Minibinder variants against dephospho-CoA kinase

The target was dephospho-CoA kinase from Zetaproteobacteria: MNAPLRIGLTGGIGSGKSAVASMFEQQAVPVLDLDKKGHEIVSPGSSGLIKLVEVFGDSFLNSDDSLNRAALATHCFSDADETAKLNAIMHPMIWQAEEQWLQSQQAPYVVIEASVLLESGGAGRMDAVIAVLANEERRLKRVLARGDRDEKSFRAIVARQCSDDLRRSKATYLIENNGSLQELQEQVNTIHRQIIERISPISVE

Starting minibinder: MKTRIEELEEELAKLEENLLIYEFFAGAIETNKPDQTEEELEFDLDRMSEAFRRSEEVKRELEELRRQ

Backbone model:
Amino acid sequence: MNAPLRIGLTGGIGSGKSAVASMFEQQAVPVLDLDKKGHEIVSPGSSGLIKLVEVFGDSFLNSDDSLNRAALATHCFSDADETAKLNAIMHPMIWQAEEQWLQSQQAPYVVIEASVLLESGGAGRMDAVIAVLANEERRLKRVLARGDRDEKSFRAIVARQCSDDLRRSKATYLIENNGSLQELQEQVNTIHRQIIERISPISVE
Amino acid sequence: MKTRIEELEEELAKLEENLLIYEFFAGAIETNKPDQTEEELEFDLDRMSEAFRRSEEVKRELEELRRQ
């Protein structure tokens, strides 16, 4: 009957956050991917996109009728009144989506995965935060191997993300992803046990 | 007439509203964004990092003022 604890999961570009999320899922922990949920809320045909088009017009749509989220964000972040309009539409939808998902969960805790959890201030709504860390050289190699961003983009992102020092200072749990997948799995298993041990069921009469 | 604490609380609330959107879709660093230019990426990243830095400054100042 108690709401599950909200465990935030974050990490810098190339840190391996998604692999960690998958490992928690293998432990039967529900995982909400906020980055993916954000895409879904404003996908073609969604009520979110319909509301955005009603307010901002269709000039922020791509040729395939999907939302150009970067263009809309850039437009809004240039102008406080436009940002207020965006927030009035999006904040209730984001809140409702997360709350509805949480209410459907029967687990003692859930993982909420977000790329910019610390940068956004979203850590404040979490009961604890897991940060996935990896040295910059390994992160770069992983990003380049995927081929979707070059080194220039990687360095621009790293320069503007939270530093590893800040992640260490704000996180409850740390995962170091500089070794093998087995070593990564062992860290996930350890944290899973620690979380479960903290939230033993309380009998109520 | 607003006190300094009230001014900072209002600023923090506005910053946190803007930063929430970064968390959910506009600031998703690892998501693939169609048609994003390097200029757009850098602008969005700069806006996010400026807002975050300012919010941390405001929190620190509020903490100091509230200790008085």

All structures and binding outcomes here were computed predictions, with no affinity measurements behind them.

With F25D present, the binder's predicted hold on the target loosened. F25, in the binder's first helix, had rested against target R69 and L86, and the candidate could not be placed reliably. A short, charged aspartate was probably a poor substitute for a ring lying against leucine and the hydrocarbon stem of arginine. The starting design remained the running best.

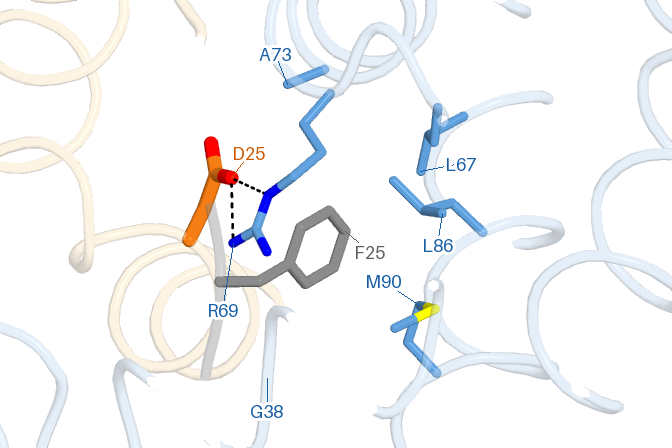
Binder F25D near target R69, A73 and L86, with the old side chain gray, the new one orange and target residues blue. Throughout, dashed lines are the polar contacts of just the one model drawn; the text follows the consensus of the predictions, so the two can differ.

Our calculations indicated that F25Q+K33H+F43I+L45I disfavored complex formation, and the candidate was dropped. Binder F25 had touched target R69 and L86, F43 had met target T74, and L45 had met target I157 and R160, while K33 had no stable partner. No dependable binding mode emerged. Losing the F25 ring again was a plausible cause, though the four changes could not be separated.

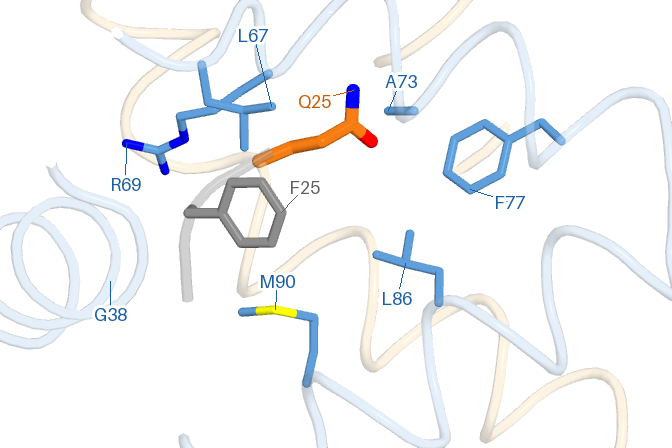
Binder F25Q near target R69, F77 and L86.

On a quick computational pass, I21L+E23D+F25Y+L41F seemed to hurt binding, and it was not kept. Binder I21 had nestled among target F77, L86, N87 and M90, E23 had bonded to target S120 and R125, and L41 had only grazed the surface. The candidate's placement was uncertain. Reshaping I21 or adding a hydroxyl to F25 may have spoiled their shared fit around target L86.

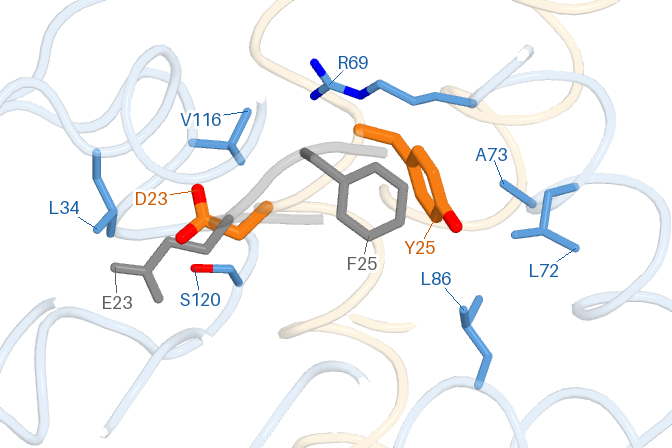
Binder E23D+F25Y near target R69, L86, V116 and S120.

L20Q+F43E+R47K+M48H against the running best was roughly a tie in predicted binding, so the starting design stayed. Binder Q20 hydrogen-bonded to target H91, which leucine had simply leaned on, and reached target W95. In the second helix, E43 lost target T74, K47 kept touching target F77 but lost the bond to its backbone, and H48 left target V116 and E119 for F77. Gains and losses may have cancelled.

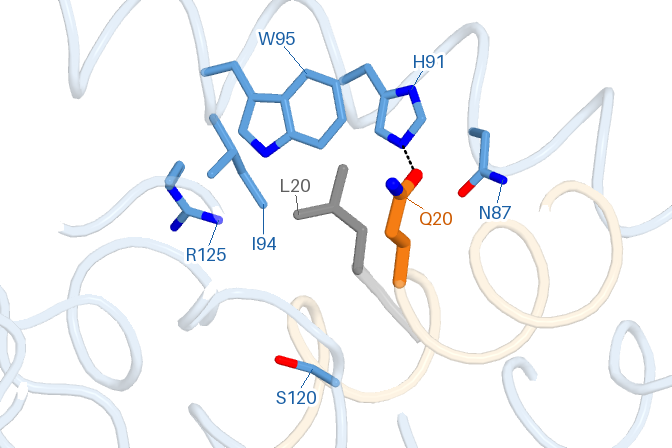
Binder L20Q near target H91 and W95.

With E30L present, the modelled hold on the target stayed about the same, and the change was not adopted. This binder loop residue switched from target I13 to I157, while its neighbor I29 lost I157. The leucine apparently redistributed nonpolar contact more than it added any.

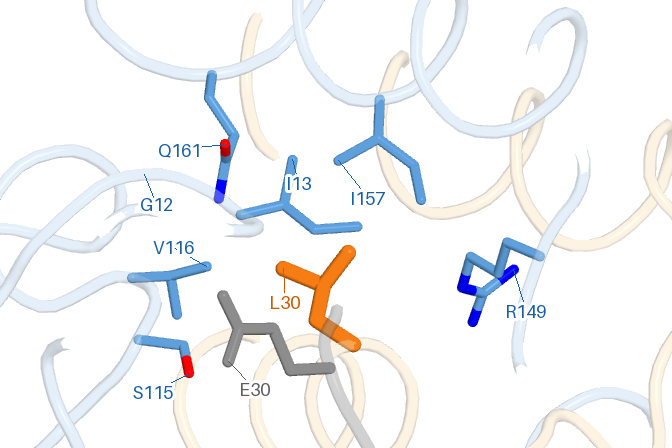
Binder E30L near target I13 and I157.

Our calculations indicated that E23G favored complex formation, and this candidate became the running best. Binder E23, in the first helix, had made a hydrogen bond to target S120 and a salt bridge to R125, whereas glycine only brushed target V116 and S120. Elsewhere, binder L20 gained target I94, F24 gained a backbone hydrogen bond to target R69, and I29 reached target Q161. Removing the side chain may have let the helix settle better, or avoided the cost of stripping water from a carboxylate.

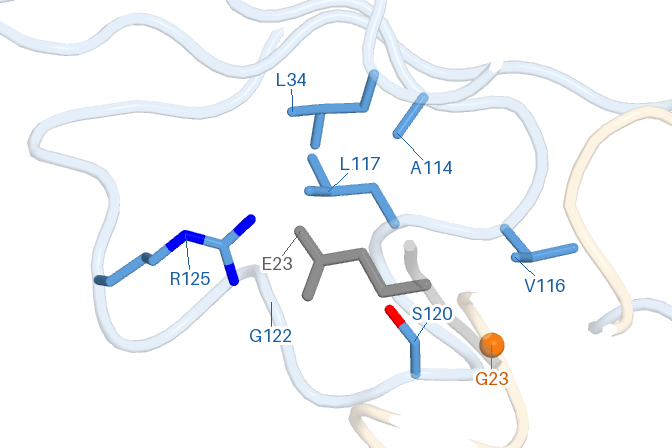
Binder E23G near target V116, S120 and R125.

A quick look at E17Q+G23E suggested weaker predicted binding, and neither change was kept. Binder E23 recovered its bonds to target S120 and R125, but L20, F25 and I29 lost target W95, F77 and Q161, respectively. Binder Q17 kept target N87 and let go of H91. The returning glutamate was the likelier cause, although E17Q may have contributed.

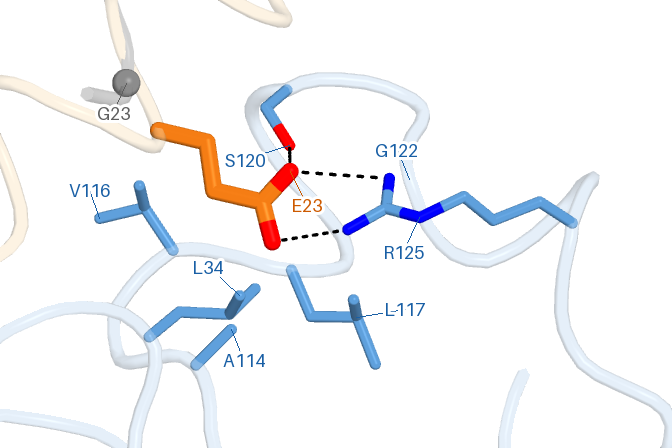
Binder G23E near target V116, S120 and R125.

F24Y+K33D came out about level with the running best in computed binding and did not replace it. Binder Y24 kept target G38 and I94 but traded V42 and M90 for L34 and D35. Binder position 33 stayed marginal, skimming target R69 and A70 instead of R149. The contacts seemed to shift without a net benefit.

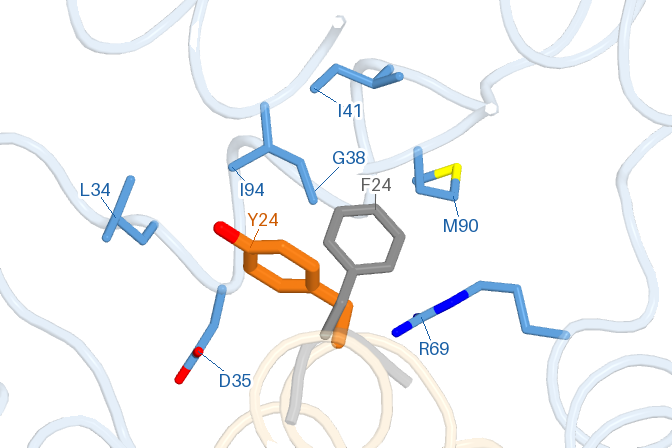
Binder F24Y near target L34, D35, G38 and I94.

With E17H+S49L in place, the binder's expected grip was essentially unchanged, and the running best stood. Binder H17 retained the contacts with target N87 and H91 and added a hydrogen bond to H91. Binder L49 lay against target R160 as serine had. Any gain may have been offset as binder L20 lost target W95 and F43 lost target T74 and F77.

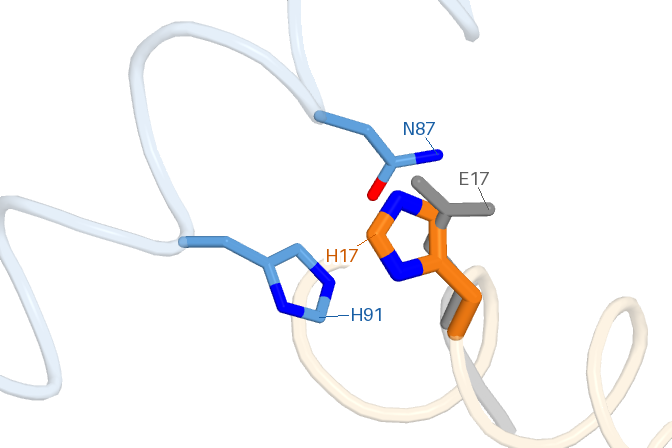
Binder E17H near target N87 and H91.

Our calculations indicated that L19E+F25Y+E30Y+E42G strongly disfavored complex formation, and the candidate was set aside. The changes removed the carboxylates through which binder E30 and E42 had paired with target R146 and R160. They also put a charge where L19 had met target S120, and a hydroxyl on the ring that had sat among target R69, L72, A73, F77 and L86. Glycine may have destabilized the second helix too. Without a trustworthy model of the complex, no single change could be blamed.

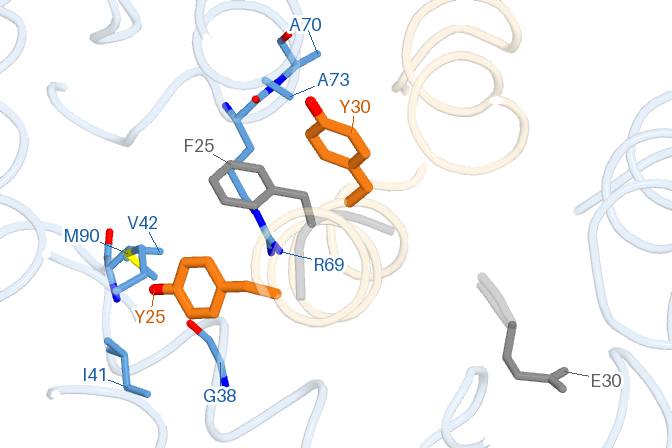
Binder E30Y+F25Y, overlaid on the earlier design's pose, with target R69, A70 and A73.

On a quick pass, F24Y+N32K+K33D+Q36L seemed to help predicted binding, and all four changes joined E23G in the running best. Binder Y24 hydrogen-bonded to the backbone of target G38 while keeping M90 and I94. In the binder loop, K32 lay against target D148 and R149, which asparagine had hardly reached, and its backbone bonded to D148. L36 found target A70 where glutamine had lacked a lasting partner, and D33 stayed peripheral. Since F24Y+K33D had been neutral, N32K+Q36L probably made the difference by anchoring the loop, perhaps with help from that pair.

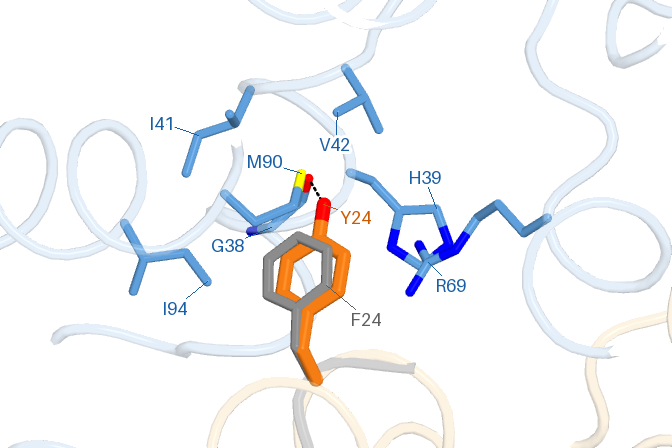
Binder F24Y near target G38, M90 and I94.

Comparing N18L+I21G+F43E+R47M with the running best gave the predicted binding advantage to the running best. Binder L18 exchanged a hydrogen bond to target N87 for contact with F77, A80 and T83. G21 bonded to target N87 through its backbone but gave up isoleucine's packing against target F77, L86, M90 and H91. Binder E43 lost target T74 and F77, while M47 kept F77. The lost hydrophobic packing and the missing asparagine were both plausible causes.

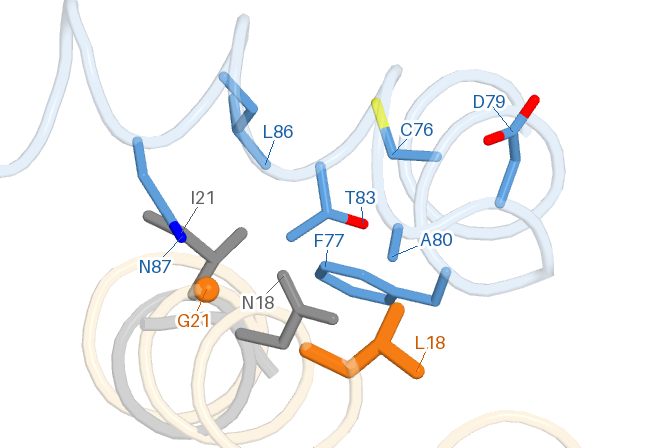
Binder I21G+N18L near target F77, T83, L86 and N87.

With E17R+E42L present, the binder's predicted hold tightened, and both changes were carried forward. Binder R17 kept its packing and backbone hydrogen bond with target H91 but lost N87. L42 lay against target A156 and R160 as glutamate had, without the salt bridge. These contacts did not explain the gain. Leucine may have suited the alanine and the arginine stem, but neither change was tried alone.

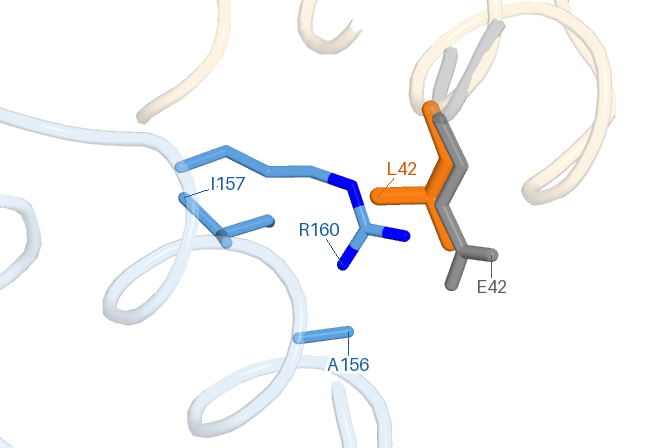
Binder E42L near target A156, I157 and R160.

Our calculations indicated that G23E disfavored complex formation, so glycine stayed. Binder E23 again bonded to target S120 and R125 and added a hydrogen bond to the backbone of G122. Meanwhile, binder R17 lost its backbone bond to target H91, L20 lost target W95, and I21 lost target H91. This single change supported the inference that accommodating glutamate here compromised the rest of the first helix's fit.

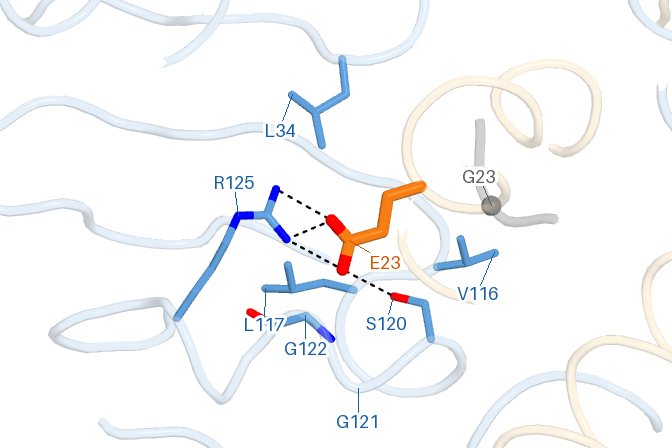
Binder G23E near target S120, G122 and R125.

A quick check of N18V pointed to much weaker predicted binding, and the change was rejected. Binder V18 touched target F77 in place of the hydrogen bond to N87, while R17 and L20 lost target H91 and W95, respectively. Valine's side chain cannot hydrogen-bond and is less suited to a helix than many others. Together with the candidate containing N18L, this suggested that asparagine helped position the first helix.

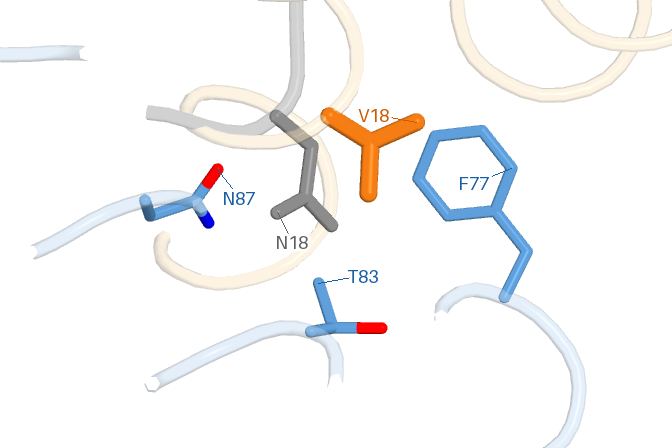
Binder N18V near target F77, T83 and N87.

The best design overall carried E17R+E23G+F24Y+N32K+K33D+Q36L+E42L, had a confidently modelled interface, and was predicted to bind far better than the start: MKTRIEELEEELAKLERNLLIYGYFAGAIETKDPDLTEEELLFDLDRMSEAFRRSEEVKRELEELRRQ

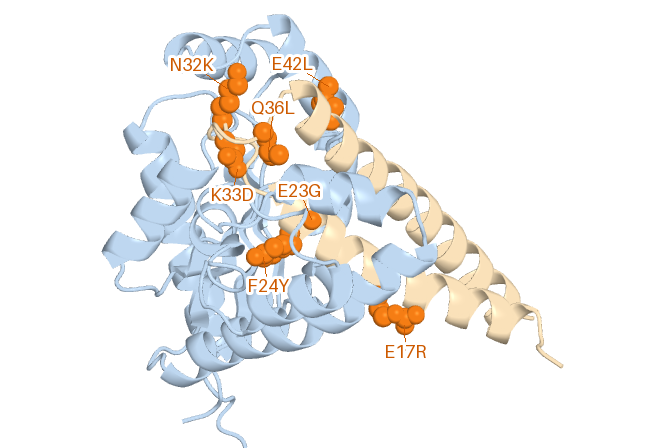
The whole final complex, with the target pale blue, the binder pale orange and side chains that differ from the start as orange spheres.

The predictions favored a first helix with hydrophobic L20 and I21 and aromatic rings at 24 and 25, covering target F77, L86, M90, H91, I94 and W95. Single changes gave the clearest support for binder N18 bonding to target N87, phenylalanine over aspartate at 25, and glycine over glutamate at 23. Binder position 24 accepted phenylalanine or tyrosine, whereas tyrosine at 25 appeared only in poorer candidates, always alongside other changes.

In the binder loop, the predictions favored K32 and L36 together, against target D148 and A70. Binder E30 paired with target R146, though leucine was tolerated there. The favored second helix laid L41, L42 and L45 over target A156, I157 and R160, placed M48 and F52 near target E119, and paired D46 and E56 with target R160 and K170, although none of these was tested individually. The models argued against charge at binder position 25, nonpolar replacements for N18 and, less certainly, removing the I21 side chain. They also disfavored glutamate at 23, whose salt bridge came at the apparent expense of neighboring packing.